# Design review: a helical minibinder against a DUF1579 protein

The target is a DUF1579 domain-containing protein from Lacipirellula, and the sequence used here may be a single domain of it. The site spans strands and loops rich in methionine and proline. A 68-residue minibinder meets it with two helices, chiefly the second. All structures here are models, and every statement about binding is a prediction drawn from them, never a measurement.

Target sequence: MRLYMIALTAFALMGARTLVRAQEMPELPKPQQEHKWLEQLVGDWEAQIEAQMGPGQPPLKAKATQSSTMLGDRWLVATSDGEMMGQPMTSVLTIGFDPAKEKYVGTFIASCGNELWTYEGQVSTDGKKLVLDTEGPNMMAPGSTAKYRETIEVKDKDHYHFTSSIEGPDGKMVQFMTAEYTRKK

Starting binder: SREELRRRMRERYREFRREFERFREEYMNMPPEEKEKKREEFRRFVREFVGFAFFYRIFERRFRREEE

Folding the sequences together gives this model.
């Protein structure tokens, strides 16, 4: 009888400790597919950027480099260095995925401004395009805000295409900037 | 000179902005049939002005910072 009581007590205590430990200190869930989707953007890239500048003007063309890494297998951190018409610019883009909201989320900051851009978005159903929405200073009407949509379309392992669009006065998106990214390695 | 470059860029921006605002008002007040005919021209104008305005915003901030 005493031997059975000792064995039952040890089993009960071991079981209770296991359950309590699992509930008190759960491991962070593993990164999911949406986090892994960002890994294809990791690496060192060259960018060829274009924007229209007005009637009878050639488009603005600019070059930049980008170095992107994953933080904790969950966050893409992309640091870019370039220039626009002779003016040096640096920037940091972050992109993650929030499982509770089921949305991609991100931020953008640049050396040329004080704005903190915040993004929410989704990857397209075919899995090739990340669409990010934000709001910021309205380039068409200073002093107000406008909606912007940016896209990252993966072409293959070594190429992706970027666009930026603004919501026009008629409520339709107008693309004003593009960039082609080519992997350096 | 840097002062002359800044003044010329500001003049270009103001002129382009006035043209954009004029066309935007004209377009938004057009009958639907005329809007359809002008839609691509208007979208091109929006694209071009936004691209220039984005650049101009960066240019002005760096120029003013260098003056300090």
């Amino acid at each position: 009888m005493r031997l059975y009581m000792i064995a039952l007590t040890a089993f009960a205590l071991m079981g209770a400790r296991t359950l309590v430990r699992a509930q008190e200190m759960p491991e962070l869930p593993k990164p999911q597919q949406e986090h892994k989707w960002l890994e294809q953007l990791v690496g060192d890239w060259e960018a060829q950027i274009e924007a229209q500048m007005g009637p009878g003007q050639p488009p603005l063309k600019a070059k930049a480099t980008q170095s992107s890494t994953m933080l904790g297998d969950r966050w893409l951190v992309a640091t870019s260095d370039g220039e626009m018409m002779g003016q040096p610019m640096t920037s940091v883009l972050t992109i993650g995925f929030d499982p509770a909201k089921e949305k991609y989320v991100g931020t953008f900051i640049a050396s040329c401004g004080n704005e903190l851009w915040t993004y929410e978005g989704q990857v397209s159903t075919d899995g090739k395009k990340l669409v990010l929405d934000t709001e910021g200073p309205n380039m068409m009407a200073p002093g107000s805000t406008a909606k912007y949509r940016e896209t990252i379309e993966v072409k293959d392992k070594d190429h992706y295409h970027f666009t930026s669009s603004i919501e026009g006065p008629d409520g339709k998106m107008v693309q004003f900037m593009t960039a082609e990214y080519t992997r350096k390695k | 000179s840097r002062e002359e470059l800044r003044r010329r860029m500001r003049e270009r921006y103001r002129e382009f902005r006035r043209e954009f605002e004029r066309f935007r008002e004209e377009y938004m007040n057009m009958p639907p049939e005329e809007k359809e005919k002008k839609r691509e021209e208007f979208r091109r104008f929006v694209r071009e002005f936004v691209g220039f305005a984005f650049f101009y915003r960066i240019f002005e901030r760096r120029f003013r910072r260098e003056e300090e």

Each mutant is built on, and compared with, the incumbent, the best design up to that point. Mutated residues always belong to the binder.

## 1. Val46→Ile

Val46, on the second helix, rests against target Met140 and Val174. With isoleucine there, predicted affinity rises, and this mutant becomes the incumbent.

Ile46 keeps both partners, and its extra carbon probably fills the hydrophobic space between them better. Binder Arg43 also gains target Val174, and binder Phe54 gains target Trp117 and Met139, although binder Ile58 leaves target Met89.

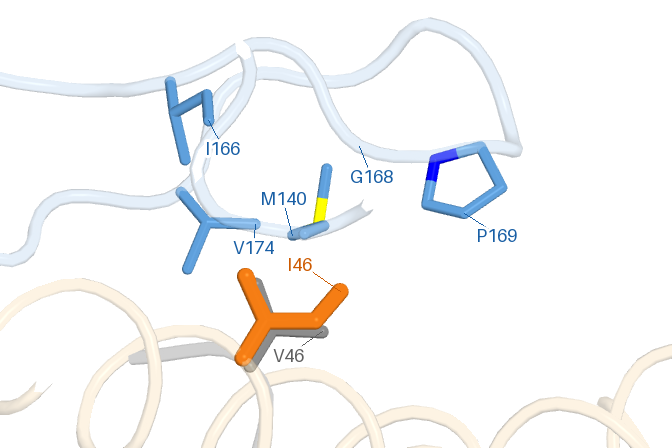
Val46→Ile with the old side chain in gray, the new one in orange and target residues, including Met140 and Val174, in blue. Dashes in these pictures mark polar contacts in a single prediction; only those that persist from model to model count as bonds in the text.

## 2. Arg62→Gln

Arg62, late in the second helix, lies against target Gln87. Predicted affinity holds steady, so the incumbent stays.

Glutamine keeps that contact, and binder Ile58 regains target Met89. The positive charge appears dispensable.

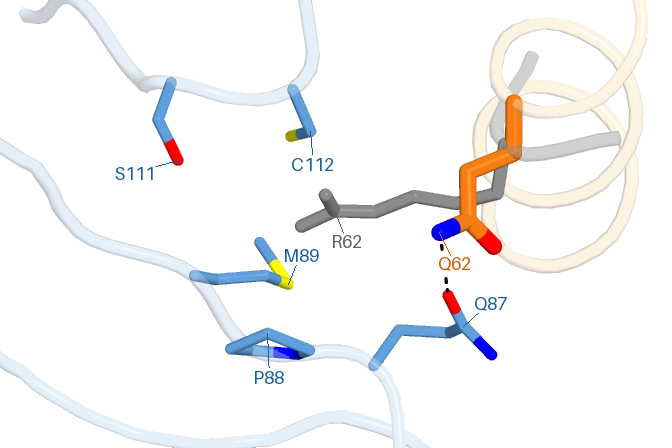
Arg62→Gln near target Gln87, Pro88 and Met89.

## 3. Arg17→Lys + Arg24→Val + Phe54→Met

On the first helix, Arg17 contacts target Pro142, while Arg24 only grazes target Met140, Ala141 and Pro169. On the second, Phe54 sits among target Trp117, Met139, Tyr148 and Phe176. The mutant is expected to be a stronger binder, and all three mutations are carried forward.

Lys17 keeps Pro142, and Val24 settles against Pro169, a suitable nonpolar partner. Met54 gives up Trp117 and Tyr148 but adds Met177, perhaps because a flexible chain fits where a ring is constrained. Binder Met28 and Phe42 gain target Asp170, while binder Phe16 loses target Gly54 and Pro55. No single mutation can be credited.

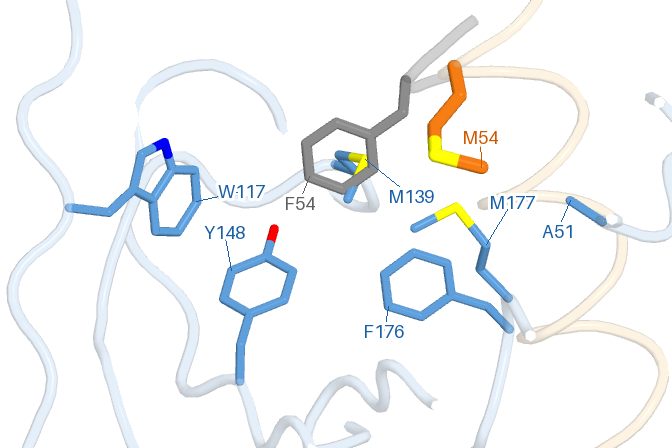
Phe54→Met among target Trp117, Met139, Tyr148, Phe176 and Met177.

## 4. Arg47→Phe

Arg47 lies along target Gln52, Gln175 and Phe176. Predicted affinity falls sharply, and the mutation is discarded.

The model cannot place this binder reliably, so its new contacts are unknown. A long, flexible side chain with a polar tip plausibly suits the two glutamines in a way that a rigid ring cannot.

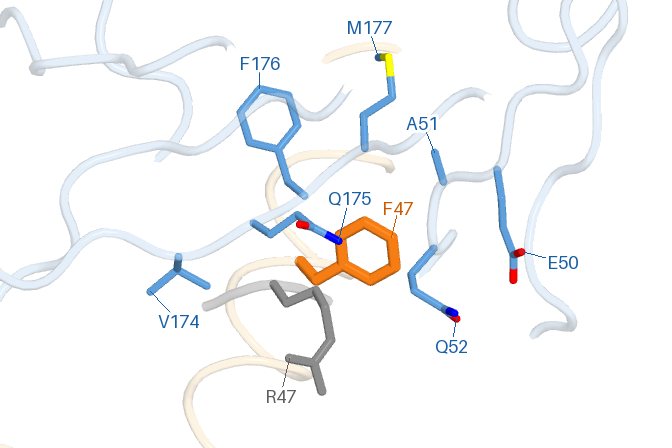
Arg47→Phe with target Gln52, Gln175 and Phe176.

## 5. Phe16→Lys + Glu48→Asp + Ile58→Leu

Phe16 brushes target Met53, Glu48 contacts target Met53 and Gly54, and Ile58 nestles among target Met84, Met85, Gln87 and Met89. The predicted effect is neutral, and the incumbent stands.

Lys16 has no lasting partner, Asp48 keeps both of its own, and Leu58 retains only Met84 and Met85. Binder Val50 loses target Ile166. The remaining hydrophobic contacts may suffice, though opposing effects could also cancel.

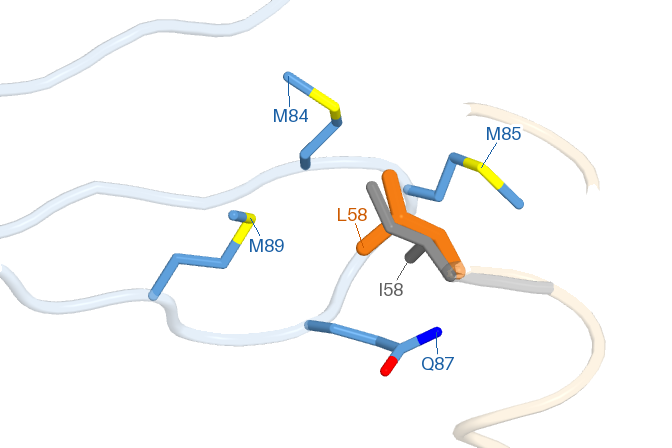
Ile58→Leu beside target Met84, Met85, Gln87 and Met89.

## 6. Ala53→Ser

Binder Ala53 is in marginal contact with target Met139. The mutation is expected neither to help nor to hurt, and is not kept.

Serine donates a hydrogen bond to the Met139 backbone. That bond may only repay the cost of taking the hydroxyl out of water.

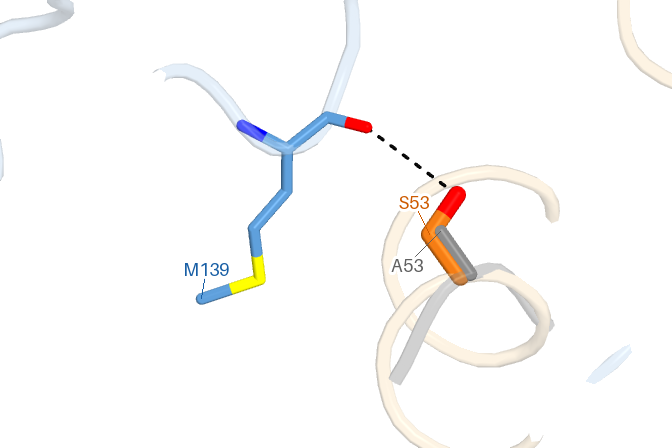
Ala53→Ser next to target Met139.

## 7. Phe20→Leu + Glu48→Ser + Phe55→Met

Phe20 leans on target Met140, Glu48 on target Met53 and Gly54, and Phe55 on target Met53, Leu60 and Met85. This mutant is expected to be a weaker binder and is set aside.

Leu20 still reaches Met140, but Ser48 loses Met53 and Met55 loses Leu60. Binder Phe42 and Val50 also part from target Asp170 and Ile166, respectively. Thinner packing is a plausible cause, though the three mutations cannot be separated.

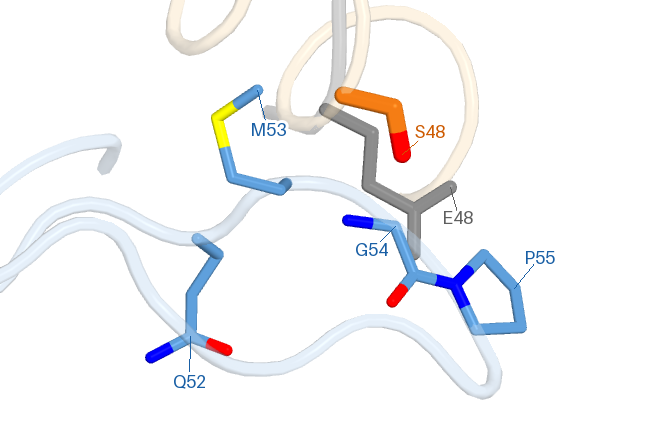
Glu48→Ser alongside target Met53, Gly54 and Pro55.

## 8. Arg62→Gln

This mutation returns on the present incumbent, where Arg62 only skims target Met85 and Gln87. Predicted affinity is essentially unchanged, and arginine stays.

Glutamine skims the same residues, as befits a position at the rim of the interface.

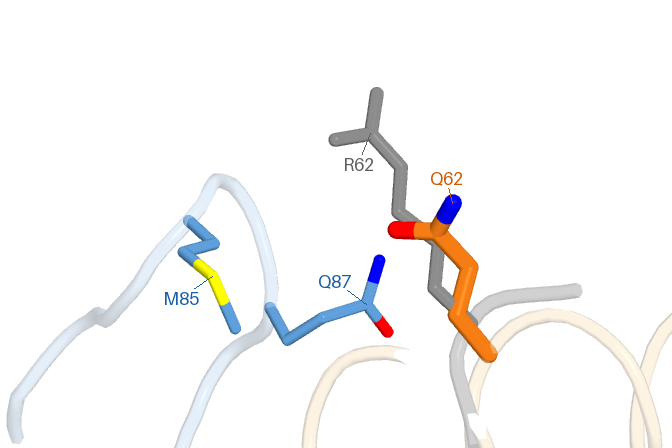
Arg62→Gln near target Met85 and Gln87.

## 9. Arg61→Ile

Arg61 lies against target Cys112 and hydrogen-bonds to its backbone. The mutant is expected to bind about as well as the incumbent, which remains.

Isoleucine cannot make that bond and only brushes target Gln87 and Cys112. The bond is probably worth little, perhaps because water competes for it.

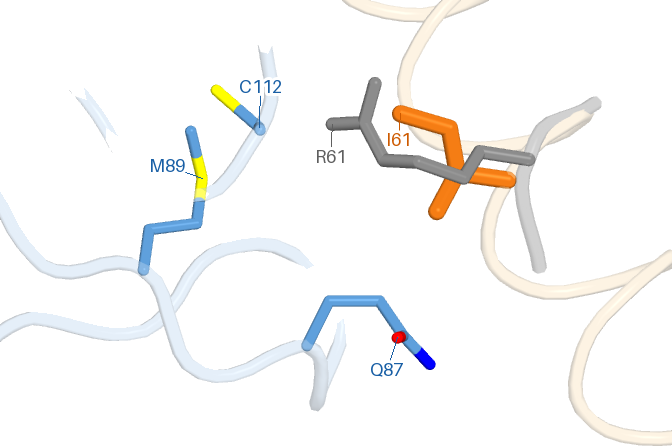
Arg61→Ile near target Gln87, Met89 and Cys112.

## 10. Phe20→Leu + Arg43→Leu + Arg62→Lys

Phe20 contacts target Met140. Arg43 rests on target Val174 and hydrogen-bonds to the backbone of target Met173, while Arg62 grazes target Met85 and Gln87. Together the mutations are expected to hurt, and none is kept.

Leu20 holds Met140 and Lys62 contacts Gln87, but Leu43 loses the hydrogen bond and most of its contact with Val174. That loss may matter. So may Phe20→Leu, which is shared with mutant 7, as is the separation of binder Phe42 from target Asp170.

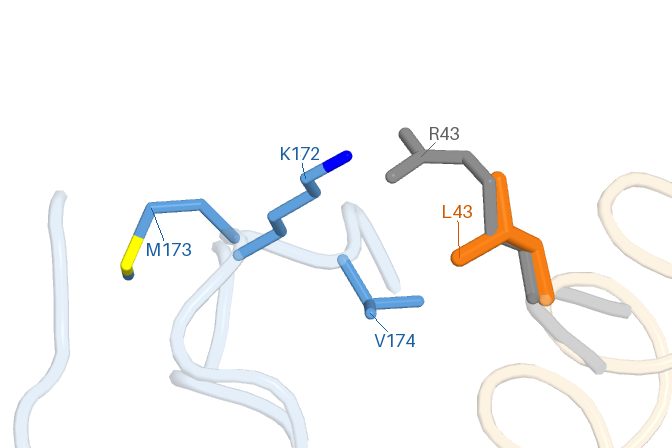
Arg43→Leu beside target Lys172, Met173 and Val174.

## 11. Gly51→Leu + Ile58→Leu + Arg62→Gln

Binder Gly51 lies close to target Ala51, Gln52, Met53 and Leu60, with little contact. Ile58 meets target Met84, Met85, Gln87 and Met89, and Arg62 skims target Met85 and Gln87. The predicted effect is strongly negative, so the incumbent stays.

Leu51 presses against target Ala51 and Met53, Leu58 now contacts Met84 and Cys112, and Gln62 grazes Gln87. Binder Met54 loses target Met177. Since the other two mutations appeared in neutral mutants, the likeliest cause is Leu51 crowding a close approach to the target.

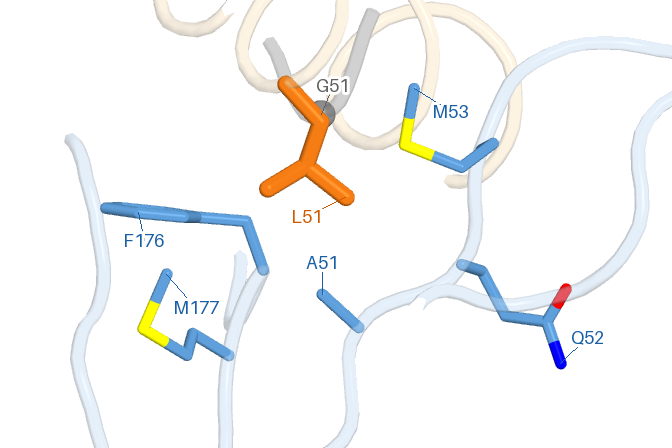
Gly51→Leu with target Ala51, Gln52, Met53 and Phe176.

## 12. Phe55→Gly

Binder Phe55 covers target Met53, Leu60 and Met85. Without its side chain, predicted affinity stays about level, and the incumbent is retained.

Gly55 keeps only a faint contact with Met85. Binder Arg12 gains a hydrogen bond to the backbone of target Pro55, while binder Glu48 and Met54 lose target Met53 and Met139, respectively. These contacts do not readily explain why the ring can be spared.

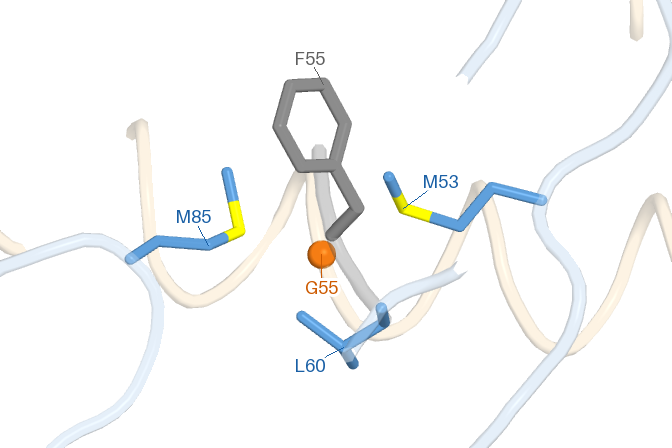
Phe55→Gly near target Met53, Leu60 and Met85.

## 13. Phe52→Met

Binder Phe52 makes only glancing contact with target Gln52 and Met53. Predicted affinity falls, and phenylalanine stays.

Methionine grazes the same residues and target Gly54. Binder Phe16 gains target Gly54 and Pro55, while binder Phe55 loses target Leu60. That loss is a weak explanation, since removing the Phe55 ring altogether was tolerated. Phe52 may instead help hold the binder's shape.

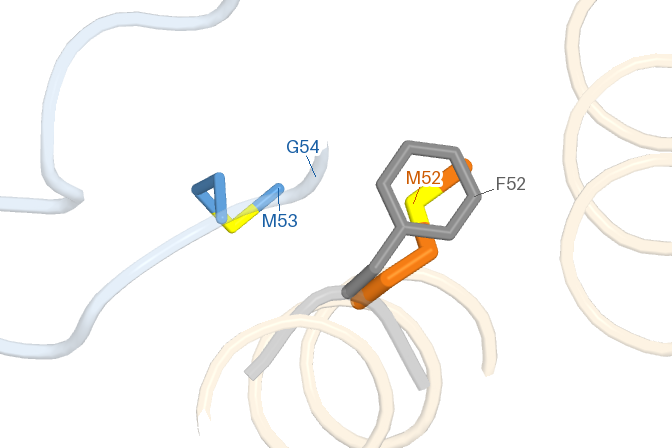
Phe52→Met beside target Met53 and Gly54.

## 14. Phe16→Leu + Phe52→Met + Phe59→Asn

Phe16 brushes target Met53, Phe52 brushes target Gln52 and Met53, and Phe59 rests on target Met85. The mutant is expected to be a much weaker binder and is dropped.

Leu16 just reaches target Pro55, Met52 sits as in mutant 13, and Asn59 hardly engages Met85. Binder Phe55 again loses target Leu60. Phe52→Met is already unfavorable alone, and replacing a ring with a small polar group beside Met85 may add to the cost.

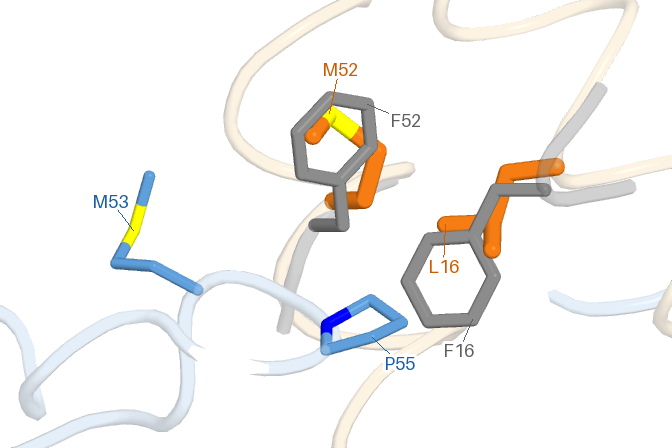
Phe52→Met and Phe16→Leu near target Met53 and Pro55.

## 15. Gly51→Ser

Binder Gly51 faces target Ala51, Gln52, Met53 and Leu60 with minimal contact. The predicted effect is negligible, so glycine stays.

Serine hydrogen-bonds to the backbone of target Phe176, and binder Glu48 and Arg57 gain target Gln52 and Met139, respectively. Set beside mutant 11, this suggests room for a small side chain but not a bulky one.

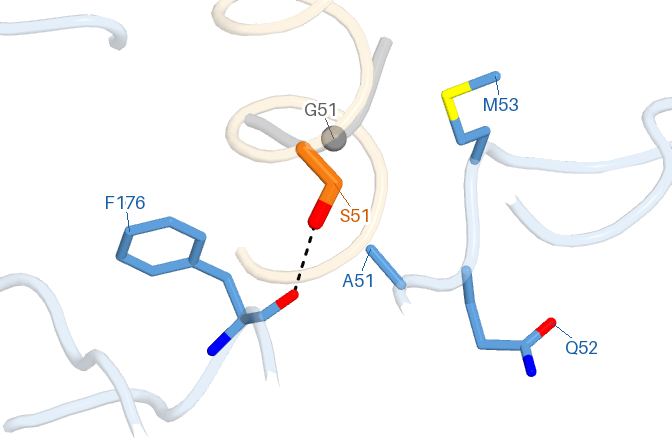
Gly51→Ser with target Ala51, Gln52, Met53 and Phe176.

## 16. Glu48→Asn

Glu48 lies against target Met53 and Gly54. Predicted affinity shows no real change, and the incumbent holds.

Asparagine keeps both contacts, so the negative charge seems unnecessary beside this uncharged loop.

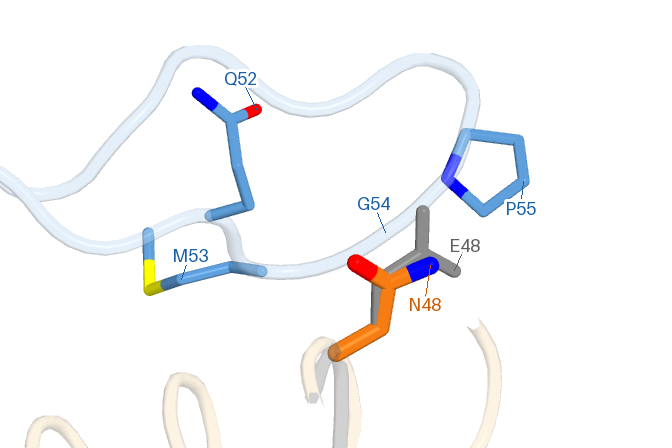
Glu48→Asn alongside target Met53, Gly54 and Pro55.

## What this target wants from a binder

The best design is mutant 3, carrying Arg17→Lys + Arg24→Val + Val46→Ile + Phe54→Met. It is expected to be a much stronger binder than the starting design, and its interface is modeled with confidence.

Final binder: SREELRRRMRERYREFKREFERFVEEYMNMPPEEKEKKREEFRRFIREFVGFAMFYRIFERRFRREEE

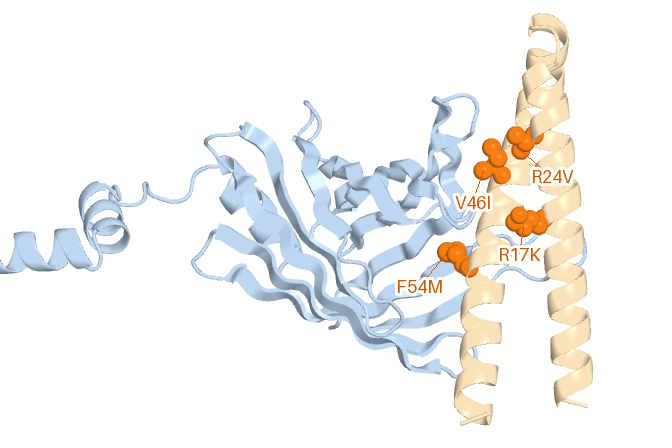
The final complex, with the target in pale blue, the binder in pale orange and side chains that differ from the start as orange spheres.

The predictions favor a well-fitted hydrophobic face. Binder Phe20, Ile46 and Phe49 gather around target Met140, with isoleucine preferred to valine at 46. Binder Val50 and Met54 cover target Met139 and Phe176, while binder Ile58 and Phe59 meet target Met85. Binder Val24, Met28 and Phe42 enclose target Pro169. The support for Lys17, Val24 and Met54 comes only as a set.

On the binder, the predictions also favor keeping Arg47 against the target's glutamines, phenylalanine at 52 and a small residue at 51. Phe20, Arg43 and Phe59 are worth retaining, though they were replaced only in combinations. Binder positions 48, 53, 55, 61 and 62 each tolerate the single mutations tried, and added backbone hydrogen bonds at 51 or 53 bring no predicted gain. The changes to avoid are phenylalanine at 47, methionine at 52 and, probably, bulk at 51.